Interviewer: What is the target?

Designer: It is a lithostathine-like protein from Myotis bats, possibly a single domain of it. The site spans a hydrophobic helix near its N-terminus, a short strand with an adjoining loop, and a second helix.

Interviewer: The target sequence is RDTMLPPMALPRMSWMLLSCLMLLSQVQGEDTKEESLPKISCPKGSYVFRSHCYALFRTAKTWPDADLTCQKRYSGFLASVLSGAEASFLASLVKNNLNTCDYVWIGLHDPTEGLEPNADGWEWSNRDVMNYSAWEKDPASIPTSGHCGSLSQNSGYLFWKDYNCNEKLAYVCKFKG

The starting design, a 72-residue helical minibinder, is QEETEEEKEFRAVLEIMKLIAQNDEQAKIYAEVFQQLFDKYKNASDENKKEYREDLIEVFEIFYLYVKRKNQ

The predicted pose of the binder on its target:
Amino acid sequence: RDTMLPPMALPRMSWMLLSCLMLLSQVQGEDTKEESLPKISCPKGSYVFRSHCYALFRTAKTWPDADLTCQKRYSGFLASVLSGAEASFLASLVKNNLNTCDYVWIGLHDPTEGLEPNADGWEWSNRDVMNYSAWEKDPASIPTSGHCGSLSQNSGYLFWKDYNCNEKLAYVCKFKG
Amino acid sequence: QEETEEEKEFRAVLEIMKLIAQNDEQAKIYAEVFQQLFDKYKNASDENKKEYREDLIEVFEIFYLYVKRKNQ
């Protein structure tokens, strides 16, 4: 993946500060015609983070219906959360757009409905690898956990809460632009 | 309790990001993400600081590209 910032041979900290100062200076007009920034194109009303677009939907749906709605977009599913940076981005995004919602659907679900020991049946609907975990409370420790996953307002939308898949909630789609 | 030089630079970048983002809701989201990661970075063990540092740089890069393209 190419970066438009200088390569790692330069101190990245100095580059960051210089870049901020350049943006502040209101540099106007065009500086170079060879600029070839990577195109990150997301439809109007959606938000870019890394190589994906994210759209939020306030009209509440059950988890399966929400995921089907997300699938109408290219490579679309309810959002997976694969890193702390992505978690922070989603939390800020949801907080700024859906802050009145106690819970917001993401792509977590357990198709085994608790039959797999140690909550090992949980997966992302888009089949991303489950290498990052941010459970508010480990579902393996909950006697009657829900089998779908949400972001909770009580955690500032940073942590995951198991929830009843048949409840209708607002949701976040993750897709390719 | 003194901030390291790296912490001082991240803090300076964050403050400038907030200034740039004042009238741009999407840029504010990236600045908020940077703020949250910076707080985690400051409180992390030495082992975990490396991952947070890389996350901070990556979020800044996304912010930079977004603002640069918006100003084109």

What kind of evidence do we have?

Designer: Every structure and every change in binding here is computed, and none is measured. Each step edits the template, meaning the best binder so far.

Interviewer: Does the Gln36Lys variant hold on to the target more tightly?

Designer: Seemingly yes, by a large predicted margin, and it becomes the template. In the binder's second helix, Gln36 hydrogen-bonds to target Ser88 and Ser92. Lysine gives up both bonds and sits near the like charge of target Lys95, so its own contacts don't explain the gain. The benefit may lie elsewhere: binder Gln26 now rests against target Val48 and bonds to its backbone, while binder Leu37 moves from target Ala85 to Ser88.

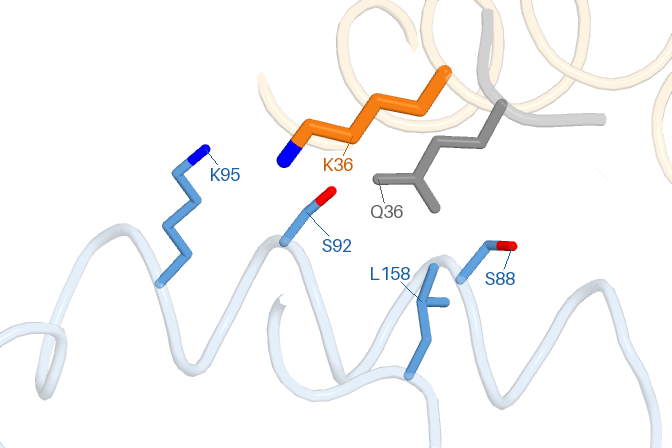
Gln36Lys beside target Ser88, Ser92 and Lys95, with the old side chain gray, the new one orange and target residues blue. These views use one predicted model apiece and draw its polar contacts as dashes; a bond that most other predictions lack is treated as absent in the text.

Interviewer: Up, down, or flat: binding after Gln26Asn?

Designer: Sharply down in the prediction. Gln26, in the second helix, lies against target Tyr47 and Val48 and bonds to the Val48 backbone. With asparagine, the binder has no reliable placement. The same amide on a side chain one carbon shorter may fail to reach the strand.

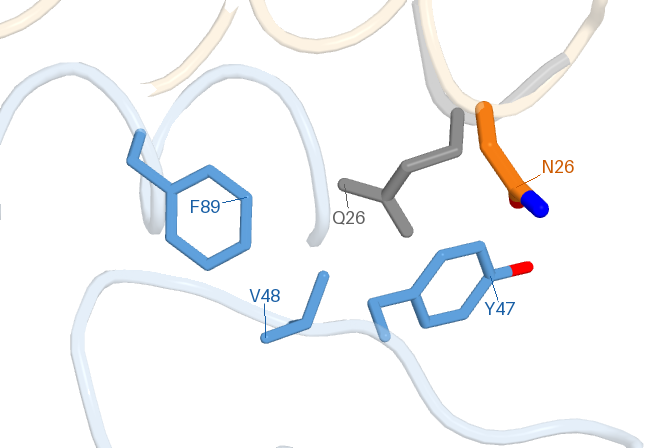
Gln26Asn, overlaid on the template's pose, with target Tyr47, Val48 and Phe89.

Interviewer: Does Glu58Asp/Phe63Leu strengthen the binder's hold?

Designer: No, predicted binding gets much weaker. Both sit in the third helix. Asp58 keeps the salt bridge to target Arg50 but loses glutamate's packing against Arg50 and Ala85. Leu63 only grazes target Leu23, which phenylalanine rests against, and binder Gln26 lets go of target Val48. Smaller side chains probably leave the interface less well filled, though I can't separate the two edits.

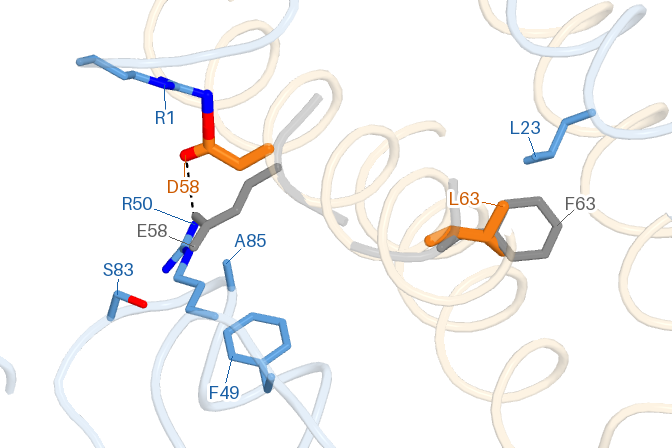
Glu58Asp/Phe63Leu with target Leu23, Arg50 and Ala85.

Interviewer: Does the Ile29Trp/Tyr30Gln variant outperform the template?

Designer: No, they are predicted to perform alike, and the template stays. In the second helix, Ile29 touches target Tyr47 and Phe89, while Tyr30 touches Phe89 and bonds to the Val48 backbone. The variant shifts position. Trp29 lies against target Gln71, Tyr74, Ser75 and Phe77 and bonds to the backbones of Gln71 and Arg73, while Gln30 finds no lasting partner. The new contacts may offset those surrendered.

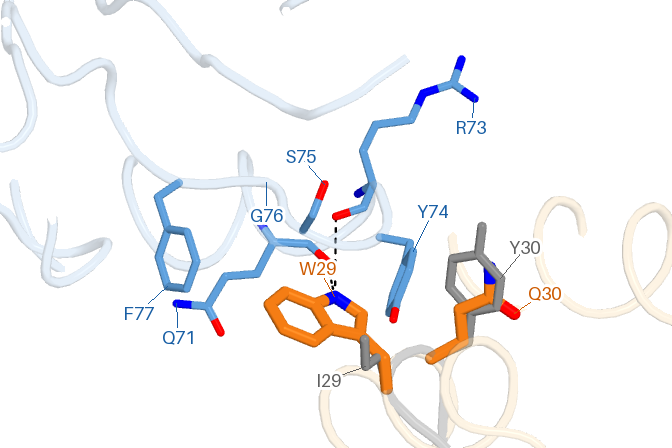
Ile29Trp/Tyr30Gln, with the old binder overlaid on the new pose, near target Gln71, Arg73, Tyr74 and Phe77.

Interviewer: Is binding lost with Lys36Tyr?

Designer: Yes, predicted binding declines. Tyrosine removes the like-charge pairing with target Lys95 and leans on Ser88, but binder Gln26 loses its packing on target Val48. Lysine beats both glutamine and tyrosine here, so its apparent repulsion is a poor guide to the outcome.

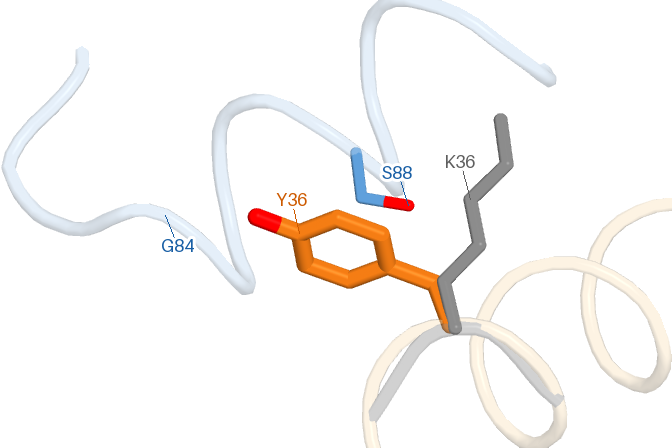
Lys36Tyr, with the old binder overlaid on the new pose, beside target Gly84 and Ser88.

Interviewer: Suppose Glu32Tyr were introduced. What would happen to binding?

Designer: It would be expected to weaken greatly. Glu32, in the second helix, hydrogen-bonds to target Asn96, whereas tyrosine simply rests on Ser92. A carboxylate probably suits this polar patch better than a ring, and new contacts elsewhere with target Leu24 and Trp15 don't compensate.

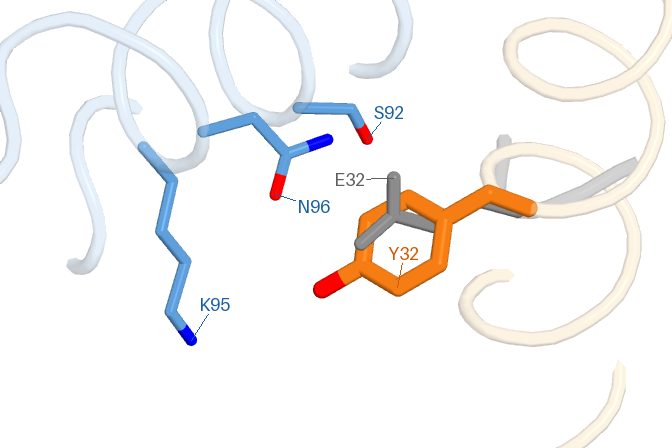
Glu32Tyr with target Ser92, Lys95 and Asn96.

Interviewer: Does the Tyr66Asp variant grip more tightly?

Designer: Seemingly not; its predicted grip loosens greatly, and no dependable pose emerges. Tyr66, in the third helix, has no consistent target partner in this template, so lost contacts don't explain it. Aspartate is a poor helix former and may unsettle the binder itself.

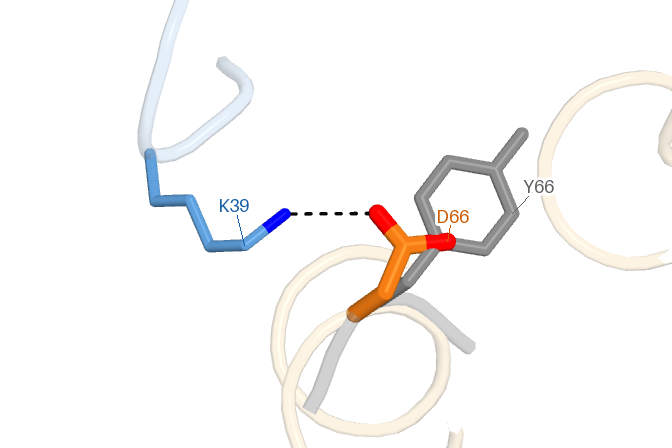
Tyr66Asp near target Lys39.

Interviewer: Up, down, or flat after Leu65Ser?

Designer: Far down, as modelled. Neither side chain at this third-helix position keeps contact with the target, though binder Gln26 loses its packing on target Val48. Leucine may support the helical bundle in a way that small, polar serine cannot.

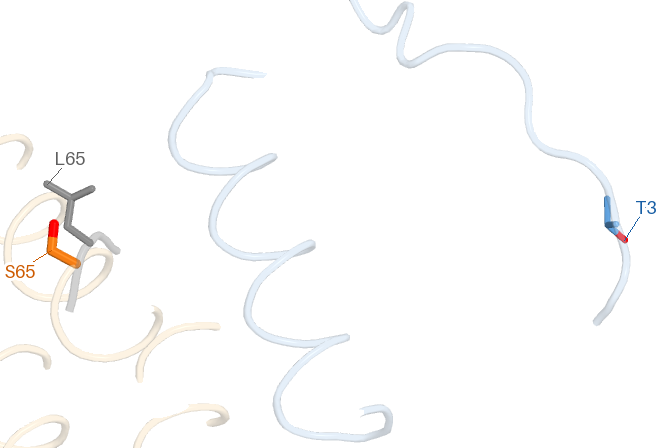
Leu65Ser with target Thr3.

Interviewer: Does Glu9Tyr strengthen the hold?

Designer: No, computed binding is much weaker. Glu9, in the first helix, brushes the target from Ser14 to Leu17. Tyrosine instead settles against target Leu10 and Met13, and the binder shifts. It gains hydrogen bonds to target Ser88 and Ser92, but binder Val13 leaves target Cys20 and binder Gln26 leaves target Val48. The ring seems to find its partners at the expense of the original fit.

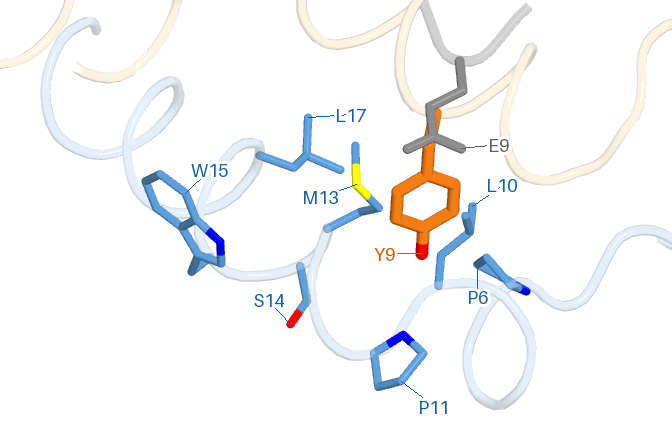
Glu9Tyr among target Leu10, Met13, Ser14 and Leu17.

Interviewer: Does Val13Thr/Lys68Gln outperform the template?

Designer: Yes, it is predicted to bind better, and both edits carry forward. In the first helix, Thr13 keeps valine's contacts with target Met16 and Cys20 but releases Leu17, which binder Ala12 picks up. Binder Leu19 and Ile29 also reach target Leu24 and Leu93, respectively. In the third helix, Gln68 skims target Leu23 much as lysine does. The added hydrophobic packing may explain the gain, but neither edit can take the credit alone.

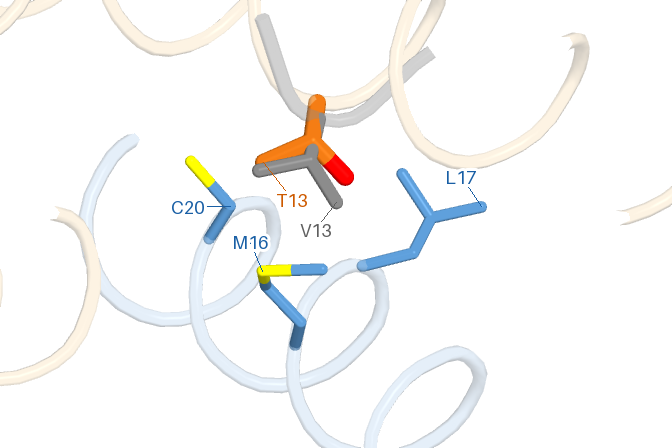
Val13Thr with target Met16, Leu17 and Cys20.

Interviewer: Is binding lost with Gln26Asn on this template?

Designer: Yes, predicted binding falls steeply again. Glutamine still touches target Tyr47 and Val48 and bonds to the Val48 backbone, and asparagine again leaves the pose uncertain. Seeing this on two templates supports the idea that reach matters.

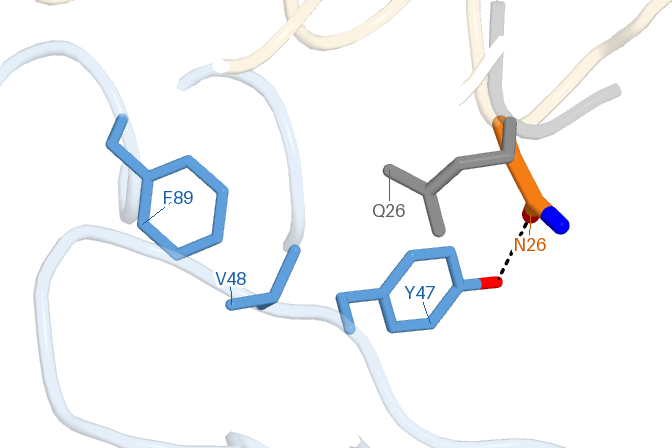
Gln26Asn beside target Tyr47, Val48 and Phe89.

Interviewer: Suppose Glu6Asp/Lys40Ala were introduced. What then?

Designer: Predicted binding would weaken. Glu6, in the first helix, lies against target Met13, and Lys40, in the second, just reaches target Leu158. Neither shorter replacement holds a contact, and binder Gln26 slips off target Tyr47. These peripheral contacts may contribute, though either edit could be responsible.

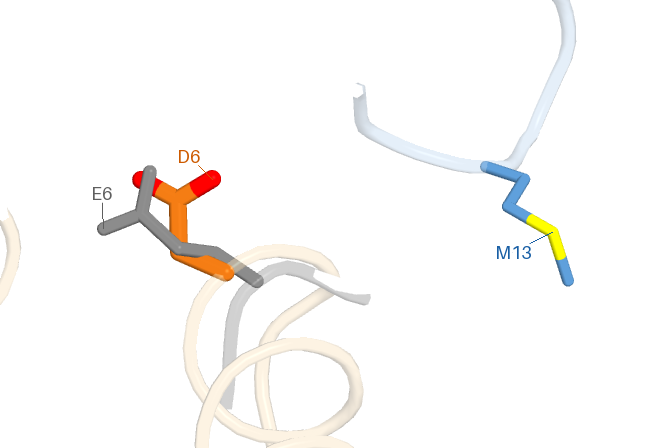
Glu6Asp near target Met13.

Interviewer: Does the Glu58Phe variant hold on more tightly?

Designer: Seemingly not; the predicted hold is far looser, with no trustworthy pose. Glu58 fits against target Arg50 and Ala85 and forms a salt bridge with the arginine. Phenylalanine removes the charge and adds bulk. Together with the earlier aspartate variant, which had a second edit, this suggests that both charge and length matter.

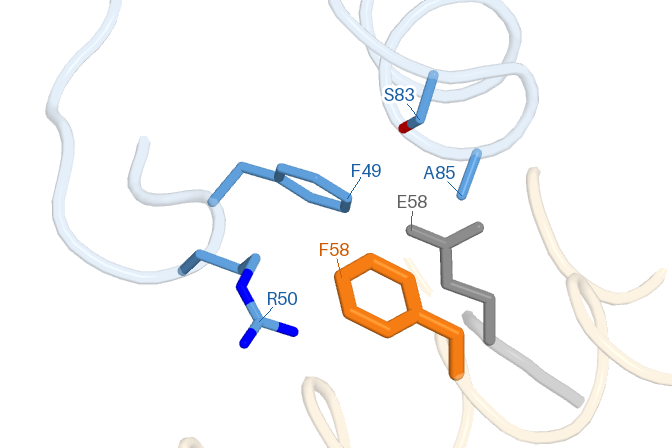
Glu58Phe with target Phe49, Arg50, Ser83 and Ala85.

Interviewer: Up, down, or flat after Ile29Phe?

Designer: Predicted binding is well down, and the binder's placement is unclear. Ile29 nestles among target Tyr47, Phe89 and Leu93, where a rigid ring may not fit. The earlier tryptophan variant holds level, but it has a second edit and uses a different patch.

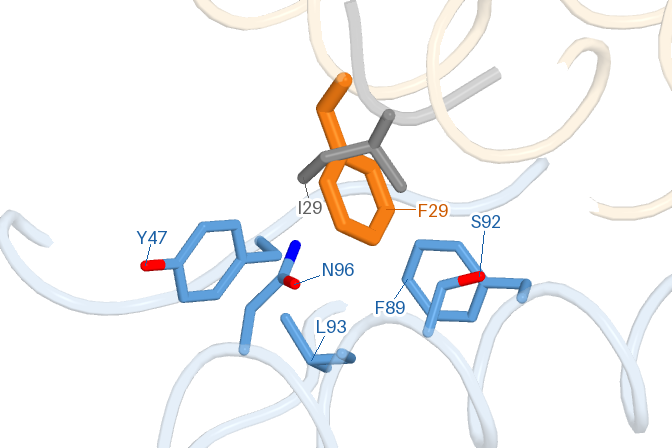
Ile29Phe among target Tyr47, Phe89 and Leu93.

Interviewer: Does Ile62Val strengthen the hold?

Designer: Yes, it greatly strengthens predicted binding and becomes the template. In the third helix, valine keeps isoleucine's contacts with target Phe49 and Arg50. Binder Glu58 gains a hydrogen bond to target Ser83, and binder Glu61 gains a salt bridge to Arg50. Trimming one carbon may let these neighbours settle closer while preserving the hydrophobic contact.

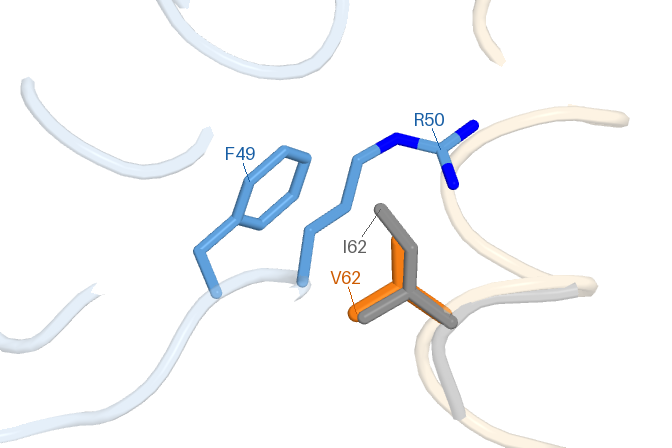
Ile62Val against target Phe49 and Arg50.

Interviewer: Does Val62Glu/Tyr64Ile outperform the template?

Designer: No, it underperforms in the prediction. Glu62 still touches target Phe49 and Arg50, adding a salt bridge and a backbone hydrogen bond to Arg50. Nearby, Ile64 keeps tyrosine's contacts with target Ser19 and Leu23. However, binder Glu61 loses its bridge to Arg50, binder Glu58 no longer lies against it, and binder Glu32 loses a bond to target Ser92. The acids may compete for one arginine, although the smaller side chain at 64 could also be costly.

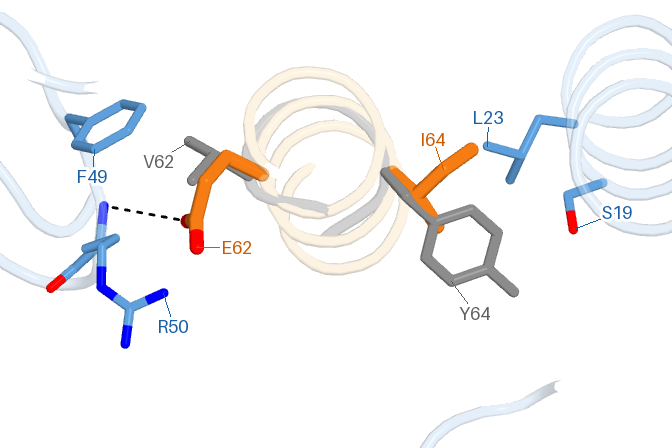
Val62Glu/Tyr64Ile with target Ser19, Leu23, Phe49 and Arg50.

Interviewer: Is binding lost with Asp55Asn/Ile57Pro?

Designer: Yes, the predicted decline is large. In the third helix, Asp55 touches target Gly84 and Ala85 and bonds to the Ala85 backbone; asparagine retains only Gly84. Proline hardly reaches target Met16, which Ile57 covers. Bonds to target Ser83 and Ser92 also disappear. Proline may distort the helix, and the lost charge may matter too, but their effects are entangled.

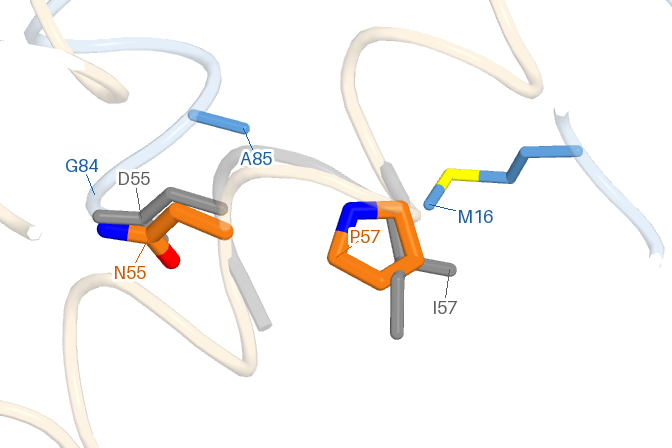
Asp55Asn/Ile57Pro with target Met16, Gly84 and Ala85.

Interviewer: Suppose Phe60Tyr were introduced. What would happen?

Designer: Probably little change in predicted binding, so the template stays. Phe60, in the third helix, lies against target Met16, Ser19 and Cys20. Tyrosine touches Trp15, Met16 and Cys20, and hydrogen-bonds to Ser19 and the backbones of Met16 and Cys20. Meanwhile binder Glu61 loses its bridge to target Arg50. That loss, and the cost of stripping water from a hydroxyl, may cancel the new bonds.

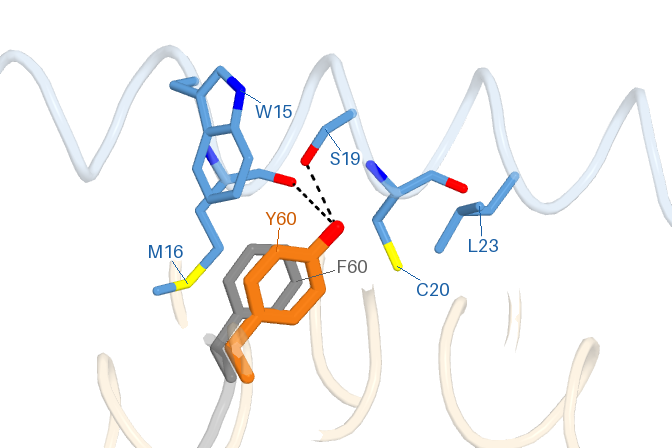
Phe60Tyr beside target Trp15, Met16, Ser19 and Cys20.

Interviewer: Which design is best overall?

Designer: The one carrying Val13Thr/Gln36Lys/Ile62Val/Lys68Gln. It is predicted to bind far better than the start, with a confidently modelled interface.

Its sequence is QEETEEEKEFRATLEIMKLIAQNDEQAKIYAEVFQKLFDKYKNASDENKKEYREDLIEVFEVFYLYVQRKNQ

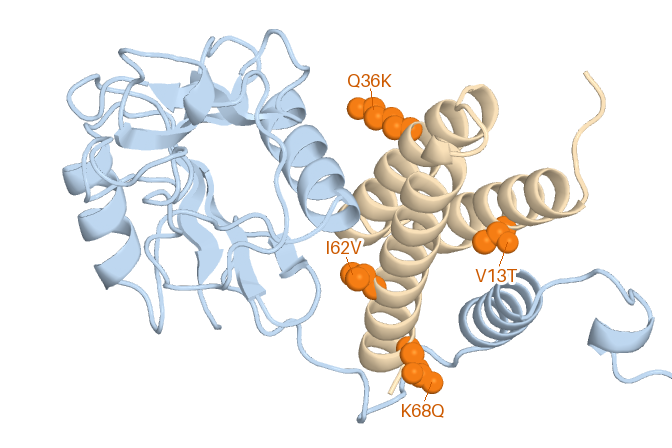
The final complex, with the target pale blue, the binder pale orange and side chains that differ from the start as orange spheres.

Interviewer: What does this target want from a binder?

Designer: The predictions favor a largely hydrophobic face against the target helix from Met16 to Leu24, supplied by binder Phe10, Ile16, Ile20, Ile57, Phe60, Phe63 and Tyr64, with Thr13 accommodated alongside. Against target Tyr47, Val48 and Phe89, they favor a full-length glutamine at binder position 26 and a branched isoleucine at 29, next to Tyr30 and its backbone bond.

Around target Arg50, they favor binder Glu58 and Glu61 with a compact valine at 62. Along the target helix from Gly84 to Asn96, they favor binder Asp55, Glu32 and Lys36.

They argue against aromatic replacements at binder positions 9, 32, 36 and 58, phenylalanine at 29, and asparagine at 26. More tentatively, they disfavor another acid at 62 and proline at 57. Keep Leu65 and Tyr66 too, since even side chains with little target contact can matter greatly to predicted binding.